# Interface substitutions in a minibinder against a bacterial ASCH domain protein

The starting design is an 85-residue minibinder modelled with its first strand paired against a strand of the target, a bacterial ASCH domain-containing protein.

Target sequence: MSVPPHLLPFWNEFLLATGTADHGRYYDVCIFGDSEKLADELADLVLRGVKRATAGSLWSYEDQGIRPPRPGDLSIVTAWPGQPLCIIETQAVDVVPYNEVTAEFAAVEGEGDGSLAYWLESHRRYFEQECARAGRQFDERMLLACEKFKVIYQPQPRMA

Starting design: MSEWRFVALSRLREPGGYAAFYERDGKLIDIVLYPDGVDVKADEGVSDEDVERVLRSFLKNFMNKPDEVVEKAIREVLEKRRAER

Predicted complex (target, then binder):
């Protein structure tokens, strides 16, 4: 895949500022959450280094015809409606059943109070809705691509 | 007649799906596409005709959805917009 043209200035600024060699490391342009409010909240957690992980259903990657991220992949995280905010680098991806997600992973994902209990409850709602929309039945043993990442580039905000 | 301009497409990382954004004359149409559904948010004053045109173009031409899926999605979106007015 290639960087969308409207994001090339941001991508090139990143390459220049960090001295990063662009050898096909671009993976995607993404938003965390499916609404403006949620996306703003989750992006804030990412930019503050509180959210350092995300989990997606493995069947959803397959249905979309895309591979899960791999260590070294770079993604452009955007705001709603699509302004670039930062670049994250995938550090690790583990395929884990939903009901085997650990308290350590939930804490790294950093949503809510960071607890496993919060993680399981909130993500059950997400995955039940996702499954229902796709005509699938939610199963607690469904496989997740559990991705850990770090922010490797964030431009300084403009000062007033 | 000005055209709606594609602004951005982002993959939703959590949950799965896509968000697409279109702009015309300072107004926005936001499309959220799930595997088996779609939601549209449009700025005040954007007509149902504009929403239909943008949504059809996105689903058919960008996401390559079959015509039956496209027309069903349009009907459902327009019904929801009518109900919310």
């Amino acid at each position: 895949m290639s960087v969308p043209p409207h994001l090339l200035p941001f991508w090139n600024e990143f390459l220049l500022a960090t001295g990063t060699a662009d050898h096909g490391r671009y993976y995607d342009v993404c938003i965390f959450g499916d609404s403006e409010k949620l996306a703003d909240e989750l992006a804030d957690l990412v930019l503050r280094g509180v959210k350092r992980a995300t989990a997606g259903s493995l069947w959803s990657y397959e249905d979309q015809g895309i591979r899960p991220p791999r260590p070294g992949d770079l993604s452009i995280v955007t705001a709603w409606p699509g302004q670039p905010l930062c670049i994250i680098e995938t550090q690790a991806v583990d395929v884990v059943p939903y009901n085997e997600v650990t308290a350590e992973f939930a804490a790294v994902e950093g949503e809510g109070d960071g607890s496993l209990a919060y993680w399981l409850e909130s993500h059950r709602r997400y995955f039940e809705q996702e499954c229902a929309r796709a005509g699938r039945q939610f199963d607690e043993r469904m496989l997740l691509a559990c991705e850990k990442f770090k922010v490797i580039y964030q431009p300084q905000p403009r000062m007033a | 007649m000005s055209e709606w301009r594609f602004v951005a497409l982002s993959r939703l990382r959590e949950p799965g799906g896509y968000a697409a954004f279109y702009e015309r004359d300072g107004k926005l149409i936001d499309i959220v596409l799930y595997p088996d559904g779609v939601d549209v948010k449009a700025d005040e004053g954007v007509s149902d005709e504009d929403v239909e045109r943008v949504l059809r173009s996105f689903l058919k031409n960008f996401m390559n959805k079959p015509d039956e899926v496209v027309e069903k999605a349009i009907r459902e979106v327009l019904e929801k917009r009518r109900a919310e007015r």

Binder Arg11, Arg13 and Glu14 form backbone hydrogen bonds along target Val29, Ile31 and Gly33, and both arginines form salt bridges with target Asp28. On the next two binder strands, Ala19, Phe21, Asp30 and Val32 gather around target Trp80.

All structures and outcomes here reflect computational prediction, not laboratory measurement. Each variant is made from, and compared with, the best design so far, called the template.

## 1. Glu14→Met

Glu14→Met is computed to be highly unfavorable. In the template, this loop glutamate hydrogen-bonds to target Thr54 and the Gly33 backbone, although it lies near the like charges of Glu109 and Glu111. The variant cannot be placed reliably on the target, so its contacts offer no explanation.

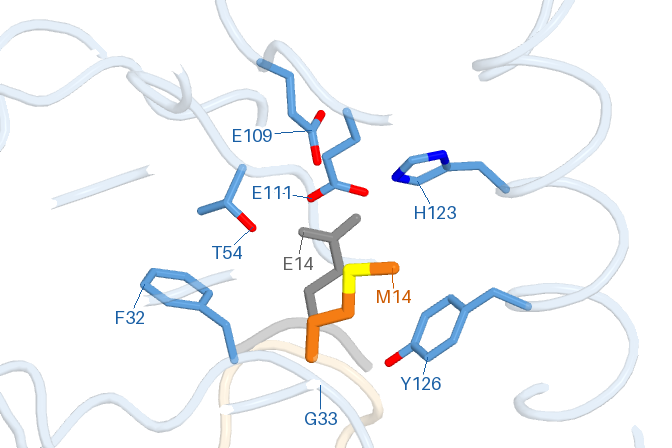
Glu14→Met, with the old side chain in gray, the new one in orange and target residues including Gly33, Thr54, Glu109 and Glu111 in blue. Here and below, any dashes link polar atoms that lie close in one sampled model; the text follows the consensus of the predictions, so the two can differ.

## 2. Leu28→Arg

Leu28→Arg is expected to enhance affinity. The leucine, on the third strand, has no consistent partner on the target. Arginine forms a salt bridge with target Glu36 and rests against Pro81, so its length and charge probably put an idle position to use. The variant becomes the template.

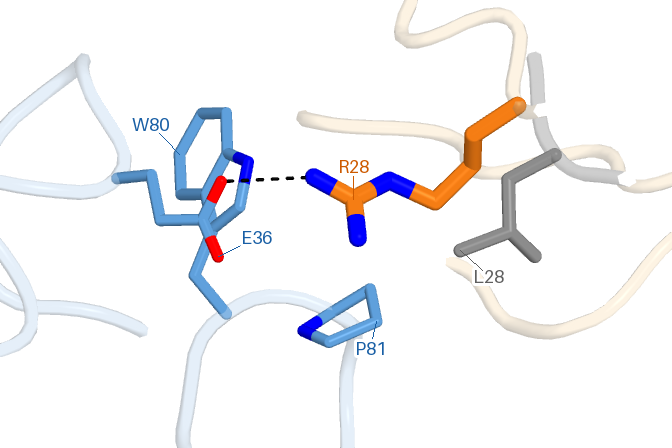
Leu28→Arg beside target Glu36, Trp80 and Pro81.

## 3. Phe21→Ser

With Phe21→Ser, the modelled interaction gets much weaker. From the second strand, phenylalanine covers target Ile31, Trp80 and Pro81, whereas serine reaches only Pro81. A small polar side chain probably leaves this hydrophobic patch poorly covered.

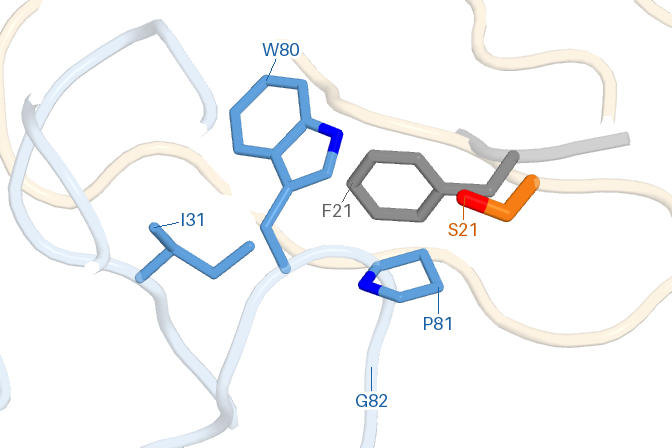
Phe21→Ser with target Ile31, Trp80 and Pro81.

## 4. Ala19→Asn

The Ala19→Asn variant is expected to be a far weaker binder. Alanine, on the second strand, sits against target Trp80, and asparagine touches Ile31 as well. However, binder Arg13 loses its salt bridge to target Asp28, binder Glu14 loses its backbone bond to target Gly33, and binder Pro15 trades target Asp34 for Ser60 and Tyr61. The larger, polar group may push the neighboring loop out of place.

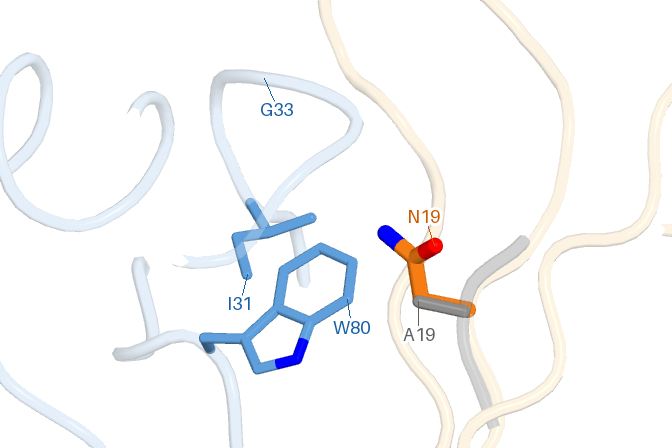
Ala19→Asn near target Ile31, Gly33 and Trp80.

## 5. Phe21→Leu

Phe21→Leu is expected to reduce affinity sharply. Like serine, leucine keeps target Pro81 but loses Ile31 and Trp80, and the hydrogen bond from binder Tyr34 to target Asp34 also disappears. Hydrophobicity alone seems insufficient without the reach and flat face of the ring, and Phe21 stays.

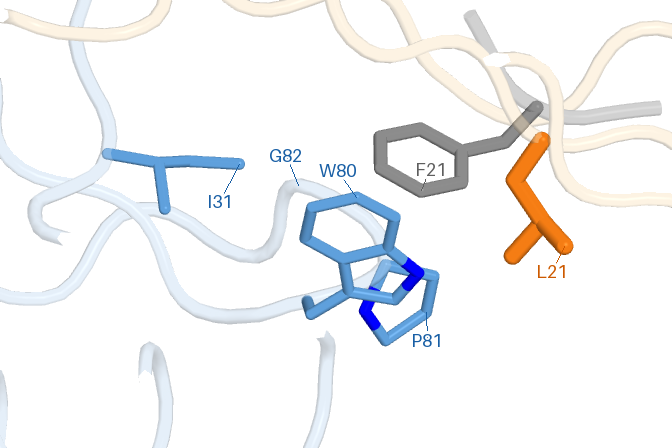
Phe21→Leu with target Ile31, Trp80 and Pro81.

## 6. Ser10→Ala/Gly37→Ser

Together, Ser10→Ala/Gly37→Ser are computed to be favorable. On the first strand, alanine extends the packing at position 10 from target Ile31 to Val29 and Cys30. On the fourth, Ser37 only grazes target Arg133, while binder Asp36 loses its contacts with target Arg133 and Ala134. Better nonpolar packing is a plausible cause, but neither substitution is tested alone. Both enter the template.

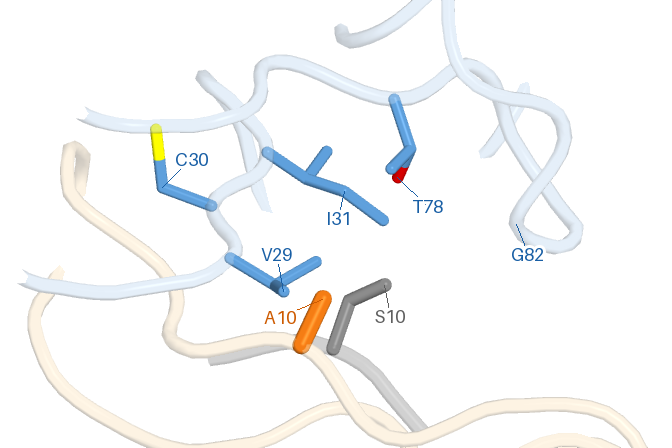
Ser10→Ala beside target Val29, Cys30, Ile31 and Thr78.

## 7. Ala8→Tyr

The modelled interaction becomes far weaker with Ala8→Tyr. This first-strand alanine touches only target His6, and tyrosine adds Leu7, Val29, Thr78 and Gly82. Binder Ala10 meanwhile loses target Val29, suggesting that the bulky ring crowds the paired strands despite its extra contacts.

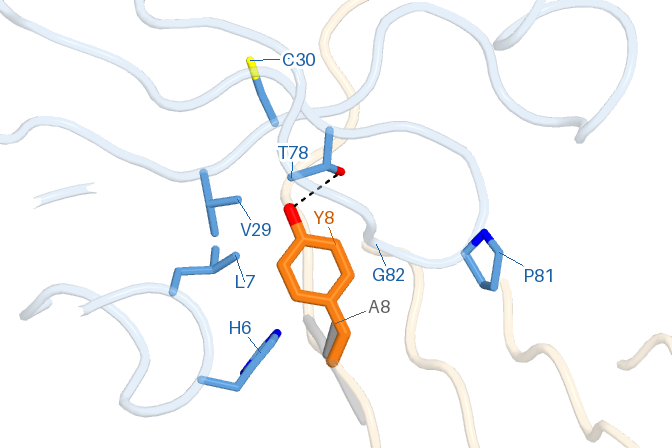
Ala8→Tyr among target His6, Leu7, Val29, Thr78 and Gly82.

## 8. Gly16→Lys

Gly16→Lys is computed to be unfavorable. The backbone of this loop glycine hydrogen-bonds to target Glu130. Lysine instead lies against target Ser60 and Tyr61, hydrogen-bonding to the latter, and binder Pro15 loses contact with target Glu130. The new contacts apparently do not compensate for those lost.

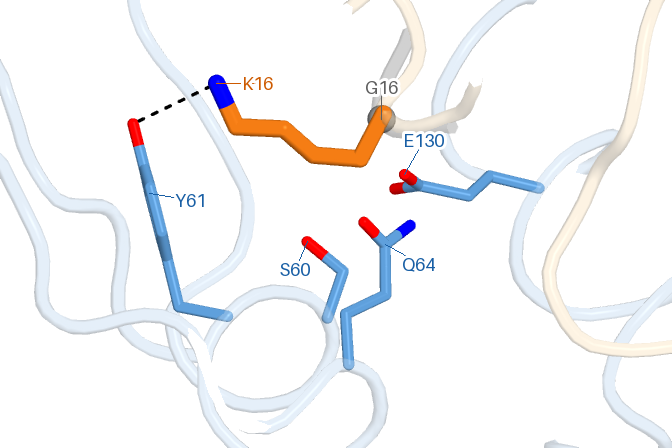
Gly16→Lys with target Ser60, Tyr61 and Glu130.

## 9. Leu12→Arg

A large reduction in affinity is expected from Leu12→Arg. Leucine, on the first strand, fits against target Ile31 and Asp34, which arginine merely brushes. Binder Ala19 also loses target Trp80, and binder Tyr34 its hydrogen bond to target Asp34. Close nonpolar packing seems to matter more here than a charge opposite to the aspartate's.

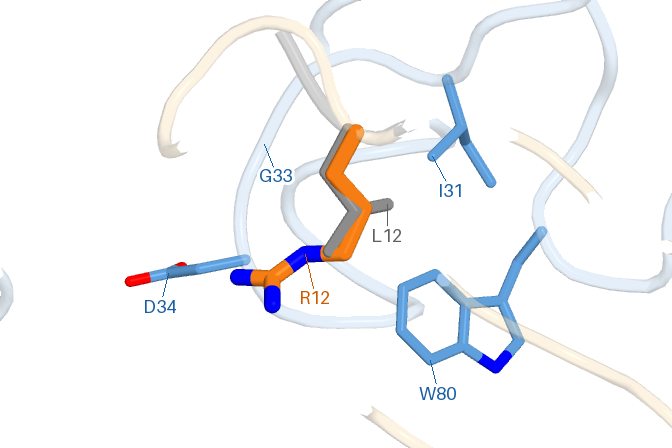
Leu12→Arg near target Ile31, Gly33, Asp34 and Trp80.

## 10. Glu14→Trp

Glu14→Trp leaves the modelled interaction about the same. In the current template, glutamate forms a salt bridge with target Lys51 as well as its hydrogen bond to Thr54. Tryptophan gives these up but keeps the backbone bond to target Gly33, hydrogen-bonds to the Ala55 backbone and lies against Tyr126 and Phe127. The exchange appears to balance out, and the template keeps Glu14.

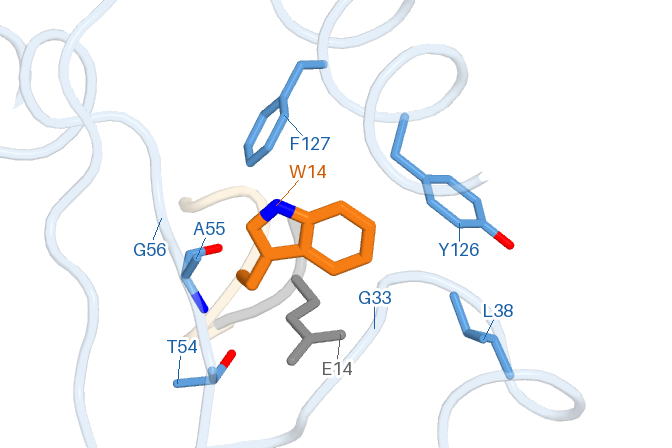
Glu14→Trp among target Gly33, Thr54, Ala55, Tyr126 and Phe127.

## 11. Pro15→Gly

Pro15→Gly is computed to be roughly neutral. The loop proline's packing against target Asp34, Tyr126 and Glu130 gives way to a backbone hydrogen bond with Tyr126. Binder Glu14 and Tyr34 lose their bonds to target Gly33 and Asp34, respectively. The contacts do not explain why this is tolerated, and Pro15 is retained.

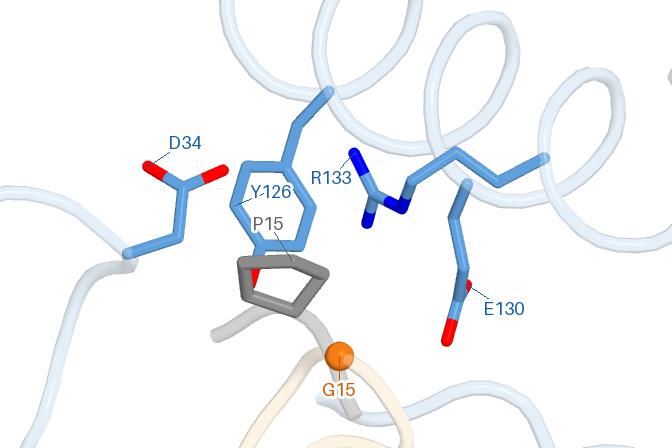
Pro15→Gly beside target Asp34, Tyr126 and Glu130.

## 12. Leu12→Asn/Glu14→Met

Leu12→Asn/Glu14→Met is expected to give a much weaker binder. Asparagine only skims target Ile31 and Asp34, where leucine fits closely. Methionine contacts target Tyr126 but lacks glutamate's bonds to Gly33, Lys51 and Thr54. Glu14→Met is already highly unfavorable alone in the starting design's prediction, so the asparagine's share is unclear.

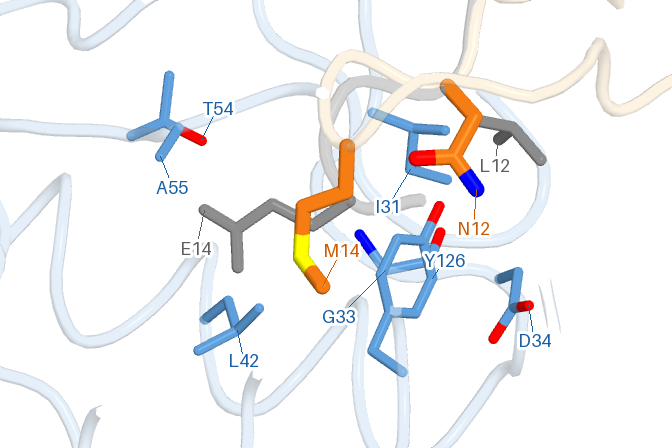
Leu12→Asn/Glu14→Met with target Ile31, Gly33, Asp34, Thr54 and Tyr126.

## 13. Leu12→Ser

Leu12→Ser is computed to be strongly unfavorable. Serine gains a hydrogen bond to the backbone of target Gly33 but gives up the packing against Ile31 and Asp34. Target Trp80 also exchanges its packing with binder Val32 for binder Asp30. As with arginine, the likely cost is the loss of leucine's nonpolar fit.

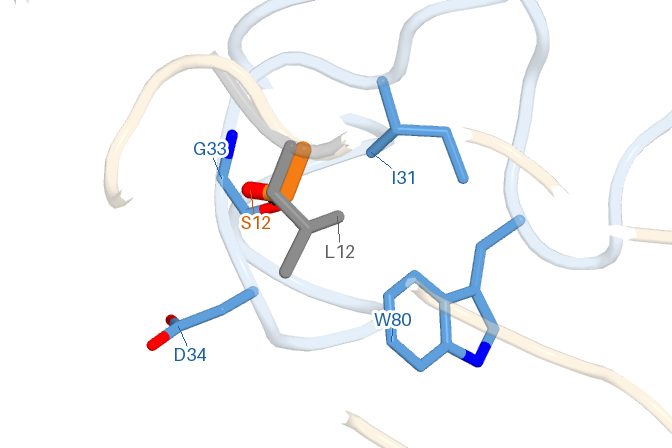
Leu12→Ser near target Ile31, Gly33, Asp34 and Trp80.

## 14. Ala8→Asn

With Ala8→Asn, the modelled interaction gets stronger. Where alanine simply touches target His6, asparagine hydrogen-bonds to His6, Thr78 and the Pro81 backbone, and rests on Gly82. Its compact amide seems to satisfy these polar groups without the crowding inferred for tyrosine. The substitution is carried forward.

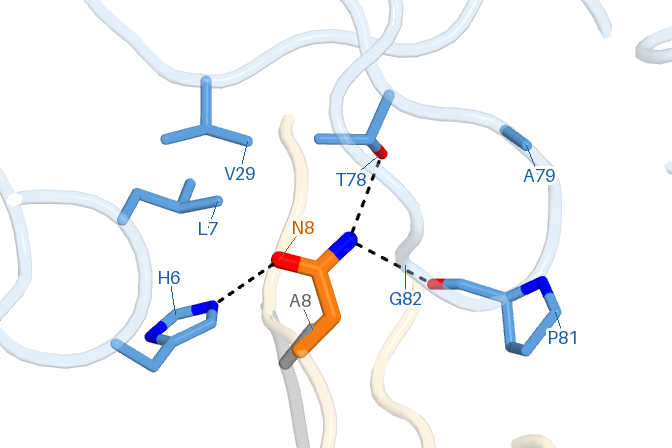
Ala8→Asn among target His6, Thr78, Pro81 and Gly82.

## 15. Tyr18→Arg

Little change in affinity is expected from Tyr18→Arg. Either side chain at this second-strand position makes only glancing contact with target Gln64 and Ile66, which suggests a peripheral role. The template keeps Tyr18.

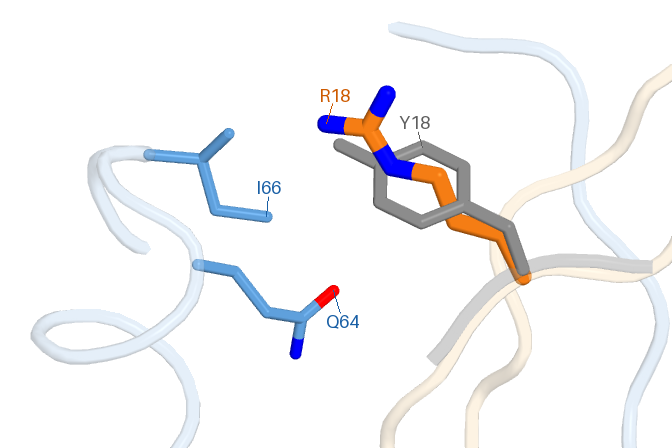
Tyr18→Arg beside target Gln64 and Ile66.

## 16. Glu14→Leu/Asp30→Gly

The Glu14→Leu/Asp30→Gly variant is expected to be a weaker binder. Leucine keeps the backbone bond to target Gly33 and meets His123, Tyr126 and Phe127, but loses the polar links to Lys51 and Thr54. On the third strand, glycine removes both a like charge near target Glu36 and a hydrogen bond to Trp80. The lost bonds may outweigh the relief of repulsion, although the two substitutions' effects cannot be separated.

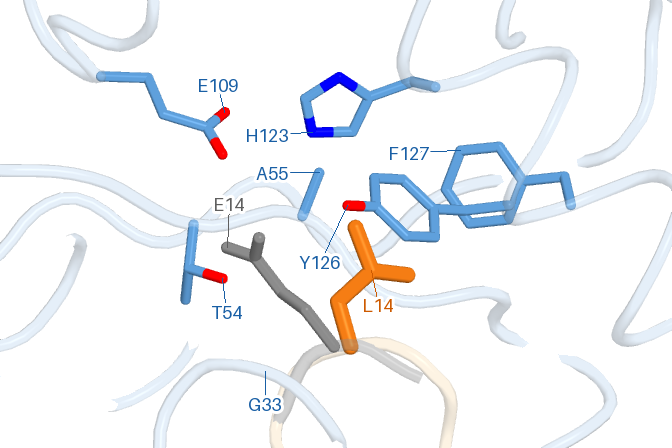
Glu14→Leu with target Gly33, Thr54, His123, Tyr126 and Phe127.

## The resulting design and the target's preferences

The best design carries Ala8→Asn/Ser10→Ala/Leu28→Arg/Gly37→Ser. It is expected to be a far stronger binder than the starting design, and its interface is predicted with confidence.

Final sequence: MSEWRFVNLARLREPGGYAAFYERDGKRIDIVLYPDSVDVKADEGVSDEDVERVLRSFLKNFMNKPDEVVEKAIREVLEKRRAER

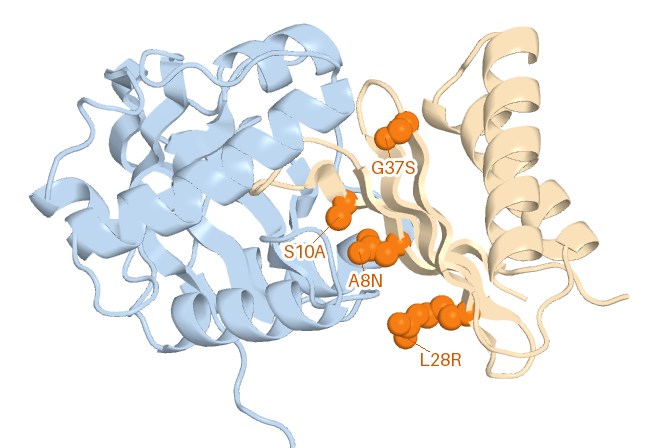
The whole final complex, with the target in pale blue, the binder in pale orange and side chains that differ from the start as orange spheres.

The predictions favor a binder whose backbone pairs along target Val29 to Gly33, with arginines at 11 and 13 meeting target Asp28. Around target Ile31 and Trp80, they favor closely fitted nonpolar side chains: leucine at 12, a small alanine at 19 and an aromatic ring at 21. Beside this core, they reward a compact hydrogen-bonding amide at 8 and a positive charge at 28, facing target Glu36. Binder Ala10 and Ser37 are supported only as a pair.

Binder position 14 accepts glutamate or tryptophan, each able to hydrogen-bond through its side chain, while glycine at 15 and arginine at 18 make little difference. The predictions argue against a bulky ring at 8, polar or charged replacements at 12, methionine at 14, lysine in place of Gly16, a larger polar group at 19 and smaller side chains at 21.